# Shaping an antibody Fv against a gamma-butyrobetaine hydroxylase-like domain

The surface this antibody covers is a patchwork of helices, strands and loops, with aromatic and aliphatic side chains lying among charged ones. It belongs to a gamma-butyrobetaine hydroxylase-like N-terminal domain-containing protein from Pseudomonadota.

Target sequence: MSLTTPLPARLTVHRQTRVLEIVFEDGASFRIPFELMRVYSPSAEVRGHGPGQETLQTGKREVLIDALEPVGNYAVQPTFSDGHDTGIFTWEYLYFLGAEQDRLWSEYLSRLAKAGANRETPVPQQGAGGTGGCGHGARHDH

Starting Fv: VH: EVQLVQSGAEVKKPGESLRISCKGSGYNFEGYLISWVRQMPGKGLEWMGRIFAYISSTNYSPSFQGHVTLSADKSISTAYLQWSSLKASDTAIYYCARVAMYYLLAFDSWGQGTLVTVSS VL: DIQMTQSPSSLSASVGDRVTITCRASQSVKKFLNWYQQKPGKAPKLLIYAASKLLSGVPSRFSGRLSGTDFTLTISSLQPEDFATYYCQQVYDVLSTFGQGTKVEIK

Co-folded model of the target and the binder:
């Protein structure tokens, strides 16, 4: 079992299909949806300050990544098209998201259903002046 | 609440092996990096390395590369710091700490520390 | 390897004093600089992350500032519970490093 941190050999932003492709030097390869990254962003706005303080992210189906800024040699800080730029994604976290994406996606869809929300309709953020528009969404995921 | 609970103090002789532990609770342990920090008596903090338990991947400070081994058992939310052959200069307090991406990689939760004493 | 040079190594101050501790990085770490407080026999405690952002629950008398590679921690009016050792830490590089610490003692 390798004990070295997996390093990316290649990292590609695919805007047309809205995925981040990451290929690690150990041969692992993932296509991680921008939406998955956005709704699981490791930032205070999404994760809160502890367990049970997570904020359900809605209306993120169309989100893009406008920029990726490196953090040293071990992480990236994306800027999403909705203005979110406060998540620092380590290579390890990207590996985790890639490897666990089906499970994480199912958990996210379950949370949406429980809240009566969906991927199309943004819910106004508390205290923010730049809320998304009113959602009119046809459901897409049932 | 997030907690990191470390194993108890150790008294050892040079050349002996040792493994100390750090058990996390109150969060998704395998989704976070754990760093280890040494503090020698009367000295400052020294970063030793970090581990990501999901795949057991590690990074070591050059000062500790080859001297210590970091490992983890994600099924019991536990990280380990291990020596195969202790030296008297390993006498120190050893902390584990969680790396919080949402605090821009700051160490937001620390274990209570494990005192390791290595003497003849 | 990014070196963090912290100064002073120690200082003596009275309750109510303004205290400033500096930390210089050997190269740019952008805002990826943290400040910790450590009291004798206790684990370090995070005070400030991202150079200037106070953790919830940290008193407002603590502040952080950056200018290029120079970072400062300021305690505007020292309280009895602030006598401790303070450490800066960079997390911009995967090989994280701490400053050597500043012990703040009662005069």
């Amino acid at each position: 079992m390798s004990l070295t941190t997996p390093l990316p050999a290649r990292l590609t932003v695919h805007r047309q299909t809205r995925v981040l492709e990451i290929v690690f030097e150990d041969g692992a390869s993932f296509r991680i949806p921008f939406e998955l990254m956005r709704v699981y962003s490791p930032s205070a706005e999404v994760r809160g300050h502890g367990p049970g303080q997570e904020t359900l992210q809605t209306g993120k189906r169309e989100v893009l990544i406008d920029a990726l800024e490196p953090v040293g040699n071990y992480a990236v800080q994306p800027t999403f098209s909705d203005g979110h730029d406060t998540g620092i994604f380590t290579w390890e976290y990207l590996y985790f998201l890639g490897a666990e994406q089906d499970r994480l996606w199912s958990e996210y869809l379950s949370r949406l259903a429980k809240a009566g929300a969906n991927r199309e309709t943004p819910v106004p953020q508390q205290g923010a002046g730049g809320t998304g528009g009113c959602g009119h969404g046809a459901r897409h995921d049932h | 609440e997030v907690q990191l609970v470390q194993s108890g103090a150790e008294v050892k002789k040079p050349g002996e092996s040792l493994r100390i532990s750090c058990k996390g609770s109150g969060y998704n342990f395998e989704g976070y990096l754990i760093s280890w920090v040494r503090q020698m008596p009367g000295k400052g903090l020294e970063w030793m390395g970090r581990i990501f338990a999901y795949i057991s991947s590690t990074n070591y400070s050059p000062s500790f590369q080859g001297h210590v081994t970091l490992s983890a058992d994600k099924s019991i939310s536990t990280a380990y710091l291990q020596w195969s052959s202790l030296k008297a200069s390993d006498t120190a307090i050893y902390y584990c700490a969680r790396v919080a991406m949402y605090y821009l990689l700051a160490f937001d939760s620390w274990g209570q520390g494990t005192l390791v004493t290595v003497s003849s | 390897d990014i070196q963090m040079t912290q100064s002073p190594s120690s200082l003596s101050a009275s309750v109510g004093d303004r205290v400033t501790i500096t930390c210089r990085a050997s190269q740019s770490v952008k805002k990826f600089l943290n400040w910790y407080q450590q009291k004798p026999g206790k684990a370090p405690k995070l005070l400030i992350y991202a150079a200037s952002k106070l953790l919830s629950g940290v008193p407002s008398r603590f502040s952080g500032r950056l200018s290029g590679t120079d970072f400062t921690l300021t305690i505007s009016s020292l309280q009895p519970e602030d006598f401790a050792t303070y450490y800066c830490q960079q997390v911009y590089d995967v090989l994280s490093t701490f400053g050597q610490g500043t012990k703040v003692e009662i005069k």

Every structure and every effect on binding described here comes from computation, not experiment. Antibody residues carry H: (heavy) or L: (light) and are numbered sequentially along each chain; target residues have no prefix. Each step applies one or more swaps to the parent, the best design so far.

## Step 1: H:L105V, L:Y92Q and L:V94Y

H:Leu105, in CDR-H3, packs against Tyr74 and Ile88. In CDR-L3, L:Tyr92 covers Val71 and Gly72 and pairs with the Gly72 backbone, while L:Val94 touches Asn73 and Tyr74 and hydrogen-bonds to Asn73 through its backbone.

The variant's predicted grip on the target is looser than before, so the parent stays. The shorter H:Val105 no longer reaches Ile88, L:Gln92 only grazes the target, and both backbone bonds disappear. Thinner hydrophobic packing probably contributes, though no single swap can be blamed.

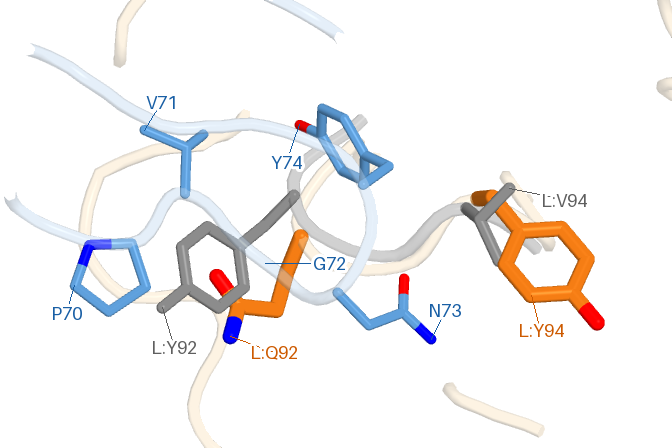
L:Y92Q and L:V94Y beside Val71, Gly72, Asn73 and Tyr74, with old side chains gray, new ones orange and target residues blue. Each close-up shows one of several predicted models, with close polar atoms joined by dashes; the description keeps to bonds found in a majority of the models.

## Step 2: H:Y102G

H:Tyr102, in CDR-H3, pairs its backbone with that of Pro42 and rests on Ser43 and Arg47.

With this swap, affinity is predicted to stay put, and the parent is kept. Glycine retains the backbone bond, while H:Tyr32 and H:Tyr103 gain packing on Arg47 and Ala44. The ring seems dispensable, perhaps because these neighbors compensate.

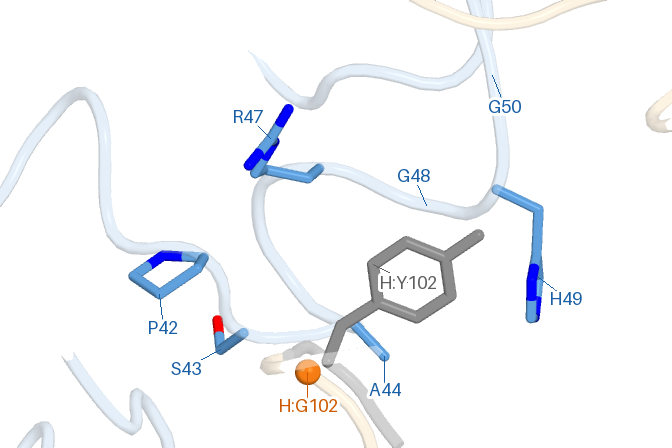
H:Y102G near Pro42, Ser43, Ala44 and Arg47.

## Step 3: H:L104I

H:Leu104, also in CDR-H3, lies against Ile88.

The isoleucine variant is predicted to bind less tightly than the parent and is dropped. It still touches Ile88, but L:Phe32 leaves that residue, L:Tyr92 leaves Val71, and H:Arg50 leaves Tyr74. Branching close to the backbone may disturb the surrounding packing.

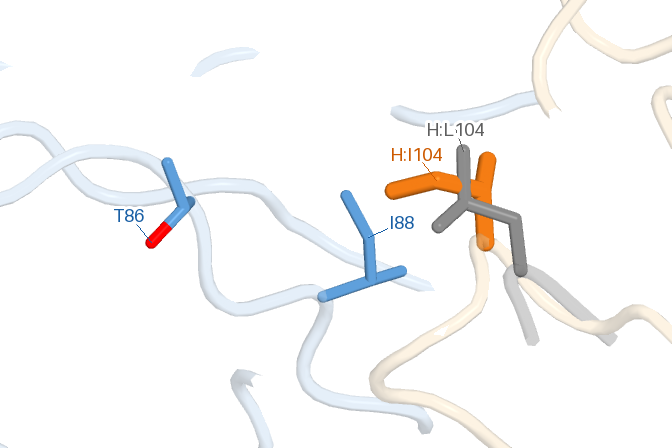
H:L104I next to Thr86 and Ile88.

## Step 4: L:V94N

L:Val94 packs against Asn73 and Tyr74, with a backbone bond to Asn73.

Placed in the parent, L:V94N shifts predicted binding unfavorably and is set aside. Asparagine keeps only Tyr74. H:Arg50 loses both Tyr74 and its salt bridge to Glu92, and H:Asn59 loses its bond to Thr5, suggesting that the disturbance spreads to the heavy chain.

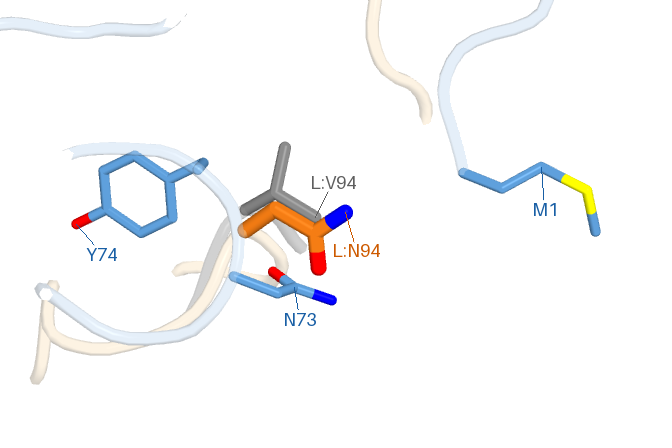
L:V94N beside Asn73 and Tyr74.

## Step 5: L:D93S

L:Asp93, in CDR-L3, only brushes Asn73 and Tyr74.

This swap at the edge of the binding region disfavors binding in the model, and the parent stands. Serine skims Tyr74, while the L:Tyr92 backbone bond and the packing of H:Arg50 on Tyr74 are lost. Any cost is probably indirect, since the residue's own contacts explain little.

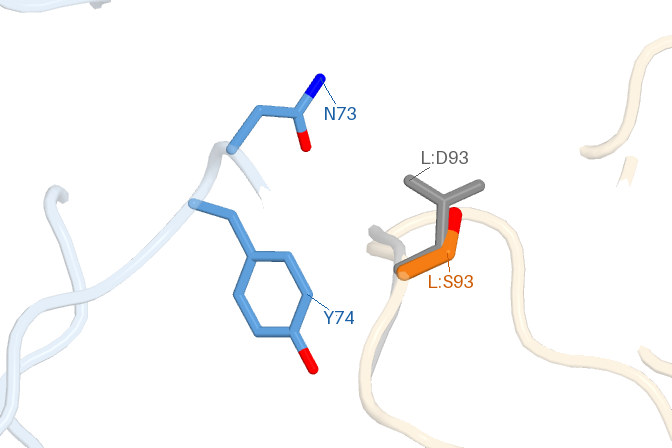
L:D93S near Asn73 and Tyr74.

## Step 6: H:G31I

H:Gly31, in CDR-H1, has no side chain and makes marginal contact with Tyr93.

The variant's modelled grip is far tighter than before, and it becomes the parent. Isoleucine packs against Phe96 on the target's helix. Burying more of this aromatic ring probably outweighs the hydrogen bonds lost from H:Tyr32 to Arg47 and from H:Thr58 to the Leu3 backbone.

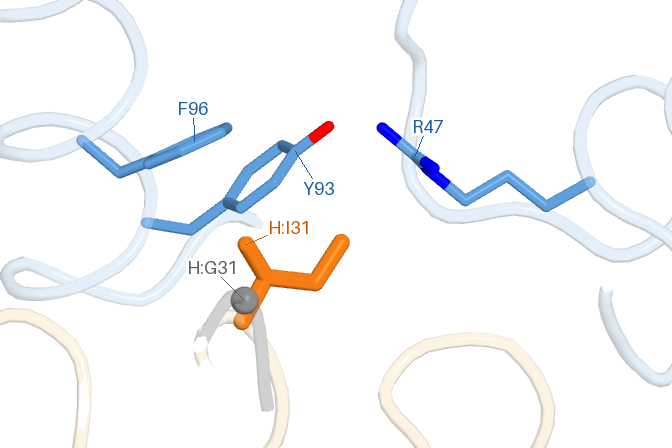
H:G31I with Arg47, Tyr93 and Phe96.

## Step 7: H:Y54N and L:K53Y

H:Tyr54, in CDR-H2, spans Phe96, Ala99 and Glu100 and hydrogen-bonds to Glu100. L:Lys53, in CDR-L2, has no lasting target contact.

With these swaps, affinity is expected to decrease, so neither is kept. H:Asn54 scarcely reaches Phe96, and L:Tyr53 remains out of contact. Losing the ring's broad cover of the helix is the likelier cause.

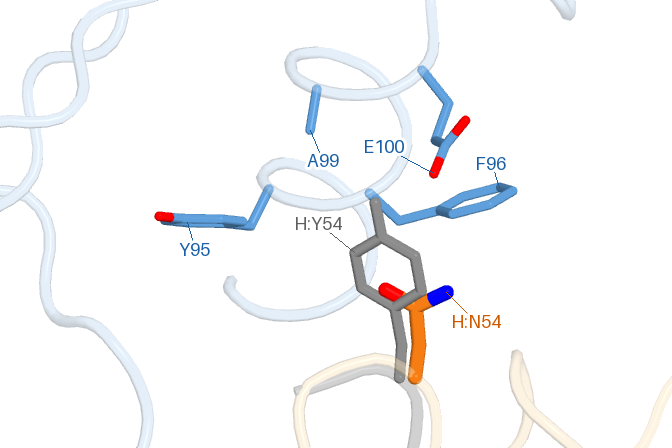
H:Y54N facing Phe96, Ala99 and Glu100.

## Step 8: H:Y27I, L:F32L and L:Y92F

H:Tyr27, in CDR-H1, has no steady partner on the target. L:Phe32, in CDR-L1, covers Val71 and Ile88, and L:Tyr92 covers Val71 and Gly72.

This variant is computed to bind less tightly than the parent and is discarded. H:Ile27 grazes Pro51, L:Leu32 barely reaches Val71, and L:Phe92 keeps only Gly72. H:Leu105 also loses Ile88, and H:Tyr102 its backbone bond. Uncovering Val71 and Ile88 may cost more than a new salt bridge from H:Glu30 to Arg103 repays.

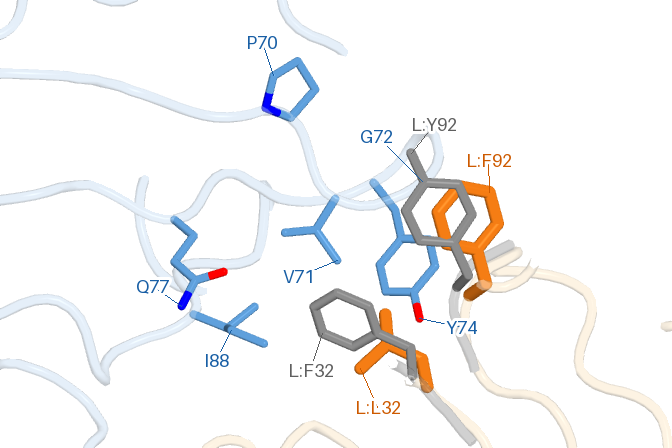
L:Y92F and L:F32L around Val71, Gly72 and Ile88.

## Step 9: H:L33R and L:V91E

H:Leu33, in CDR-H1, now lightly touches Thr90 and Glu92. L:Val91, in CDR-L3, hydrogen-bonds to Tyr74 through its backbone.

Placed in the parent, the pair shifts predicted binding unfavorably and is dropped. L:Glu91 keeps the backbone bond. H:Arg33 packs on Tyr74 and Thr90 and forms a salt bridge with Glu92, but H:Arg50 loses Tyr74 and Glu92, and H:Phe52 loses Phe96. The new arginine apparently displaces an existing one, while the glutamate adds a charge with no evident target partner.

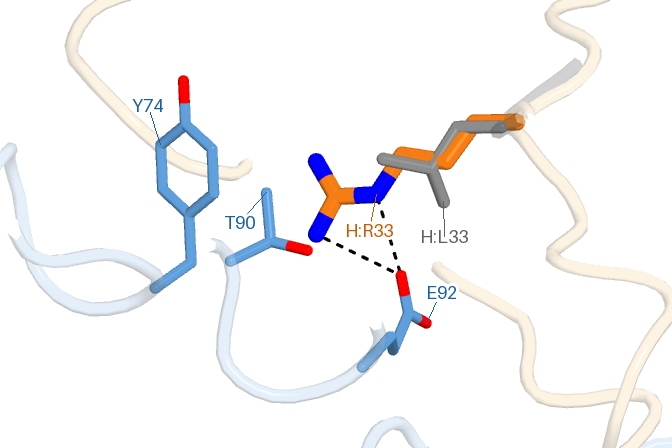
H:L33R among Tyr74, Thr90 and Glu92.

## Step 10: H:E30D and L:F32Y

H:Glu30, in CDR-H1, brushes Phe96, while L:Phe32 sits on Val71 and Ile88.

Together the swaps have a neutral influence on predicted binding, and the parent stays. H:Asp30 falls out of contact. L:Tyr32 preserves the ring's packing and adds a hydrogen bond to Gln77, which may do little more than replace bonds to water.

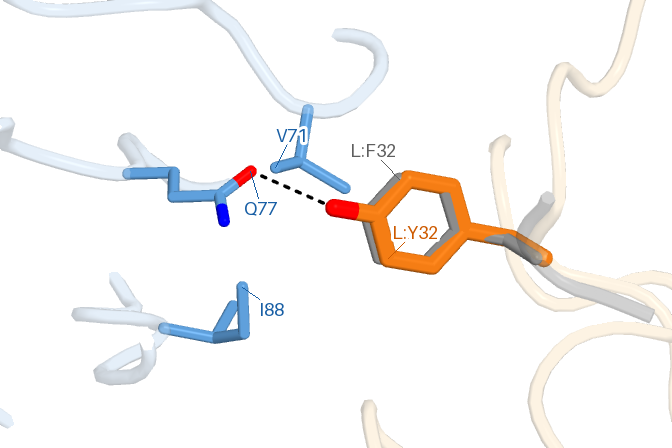
L:F32Y with Val71, Gln77 and Ile88.

## Step 11: H:Y54V and L:V94E

H:Tyr54 lies across Phe96, Ala99 and Glu100, bonding to the last, and L:Val94 rests on Tyr74.

The variant's predicted grip is far looser than before, and it is set aside. H:Val54 reaches only Phe96, and H:Met101 loses Thr90, although H:Phe52 and H:Ile55 gain some packing. L:Glu94 still touches Tyr74. Reduced cover of the helix fits step 7, but the added negative charge could share the blame.

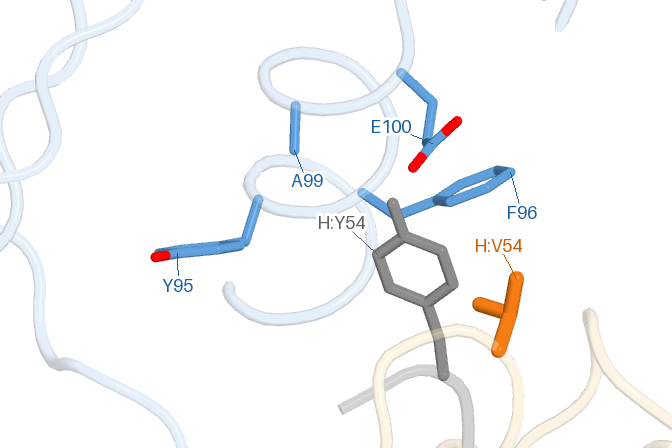
H:Y54V opposite Phe96, Ala99 and Glu100.

## Step 12: H:Y102F and H:L104Y

H:Tyr102 pairs with the Pro42 backbone and now packs on Ser43 and His49. H:Leu104 touches Ile88.

With both swaps, affinity is predicted to increase, and the variant becomes the parent. Each new residue keeps its predecessor's partners, and H:Thr58 regains its bond to Leu3. The contacts do not clearly explain the gain; a ring at H:104 may simply fit Ile88 better.

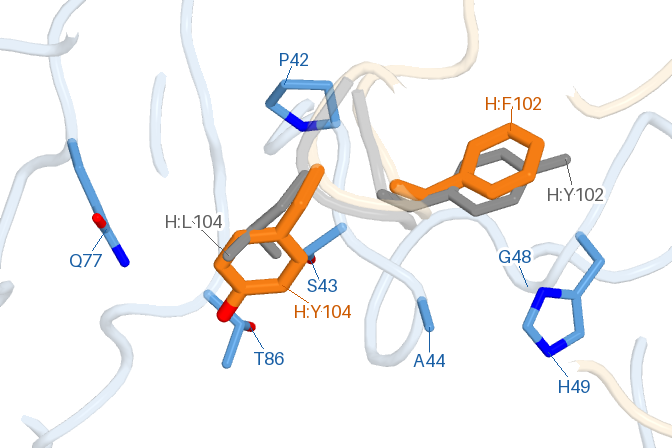
H:Y102F and H:L104Y near Pro42, Ser43, His49 and Thr86.

## Step 13: H:M101Q, H:F102E and L:D93S

H:Met101, in CDR-H3, nestles among Pro42, Thr90 and Tyr93. H:Phe102 bonds to the Pro42 backbone and touches Ser43 and His49, while L:Asp93 skims Asn73 and Tyr74.

This variant is modelled to bind more tightly than the parent and replaces it. H:Gln101 preserves methionine's packing and adds a hydrogen bond to the Ile88 backbone. H:Glu102 keeps the backbone pairing, packs on Ser43 and Ala44, and forms a salt bridge with Arg47. These well-matched polar groups plausibly drive the gain, though neither is tested alone. L:Ser93, still marginal and unfavorable by itself in step 5, may be a passenger.

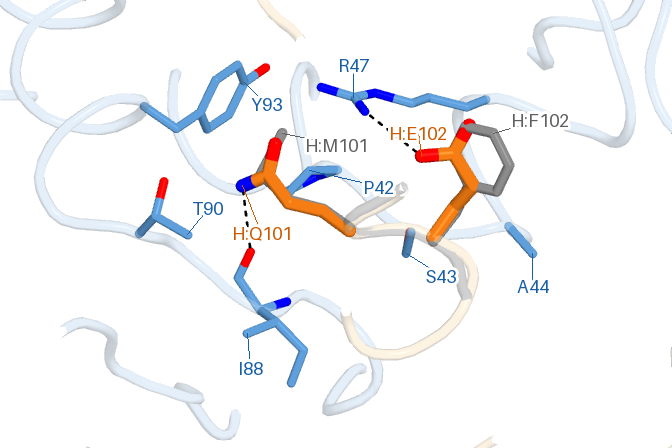
H:M101Q and H:F102E with Pro42, Arg47, Ile88, Thr90 and Tyr93.

## Step 14: H:Y54W, H:S56G and L:V94K

H:Tyr54 covers Phe96, Ala99 and Glu100, with its bond to Glu100. H:Ser56, in CDR-H2, brushes the target's N-terminus, and L:Val94 rests on Tyr74.

Placed in the parent, these swaps leave predicted binding about where it was and are not kept. Tryptophan extends the packing to Tyr95 but gives up the hydrogen bond, possibly an even trade. H:Gly56 grazes Leu3, L:Lys94 retains Tyr74, and H:Gln101 loses Thr90.

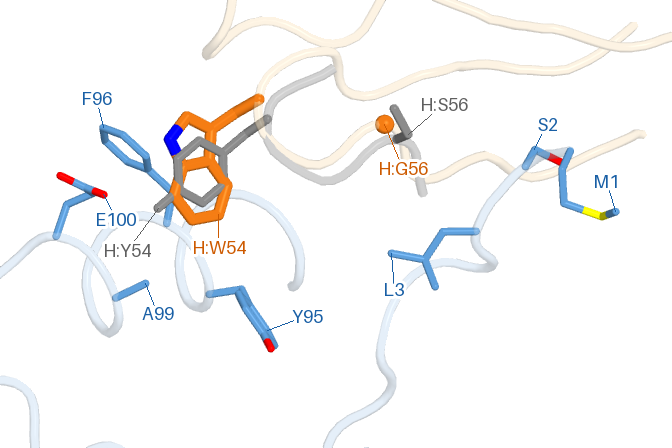
H:Y54W and H:S56G near Leu3, Tyr95, Phe96, Ala99 and Glu100.

## The resulting design

The best design is that of step 13, carrying H:G31I, H:M101Q, H:Y102E, H:L104Y and L:D93S. It is predicted to bind far better than the starting Fv, with a confidently modelled interface.

Final Fv: VH: EVQLVQSGAEVKKPGESLRISCKGSGYNFEIYLISWVRQMPGKGLEWMGRIFAYISSTNYSPSFQGHVTLSADKSISTAYLQWSSLKASDTAIYYCARVAQEYYLAFDSWGQGTLVTVSS VL: DIQMTQSPSSLSASVGDRVTITCRASQSVKKFLNWYQQKPGKAPKLLIYAASKLLSGVPSRFSGRLSGTDFTLTISSLQPEDFATYYCQQVYSVLSTFGQGTKVEIK

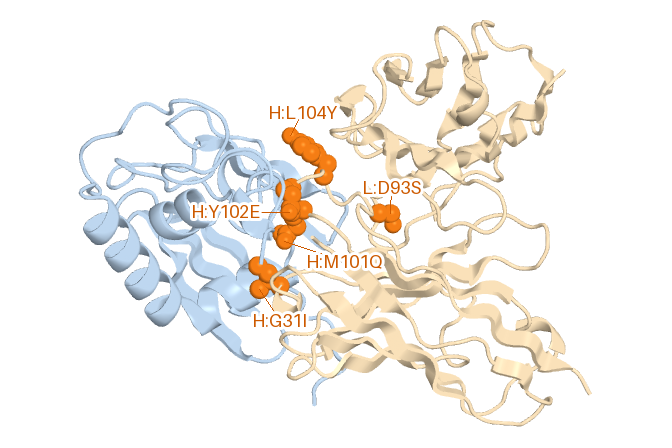
The whole final complex, with the target pale blue, the binder pale orange and side chains that differ from the start as orange spheres.

## What this target wants

The predictions favor hydrophobic cover of the helix around Phe96: isoleucine at H:31, the clearest single gain, and a large aromatic residue at H:54, alongside H:Phe52. Around Val71, Tyr74 and Ile88, they favor a ring at L:32, tyrosine at L:92 and H:104, and leucine at H:105, although most of this evidence comes from combined swaps.

Polar groups fare best where they meet a free partner without sacrificing packing, as H:Gln101 does at the Ile88 backbone and H:Glu102 at Arg47. H:102 tolerates very different side chains, which all keep its backbone bond to Pro42.

The predictions argue against small residues at H:54, isoleucine at H:104, asparagine at L:94, and a second arginine competing with H:Arg50 for Tyr74 and Glu92.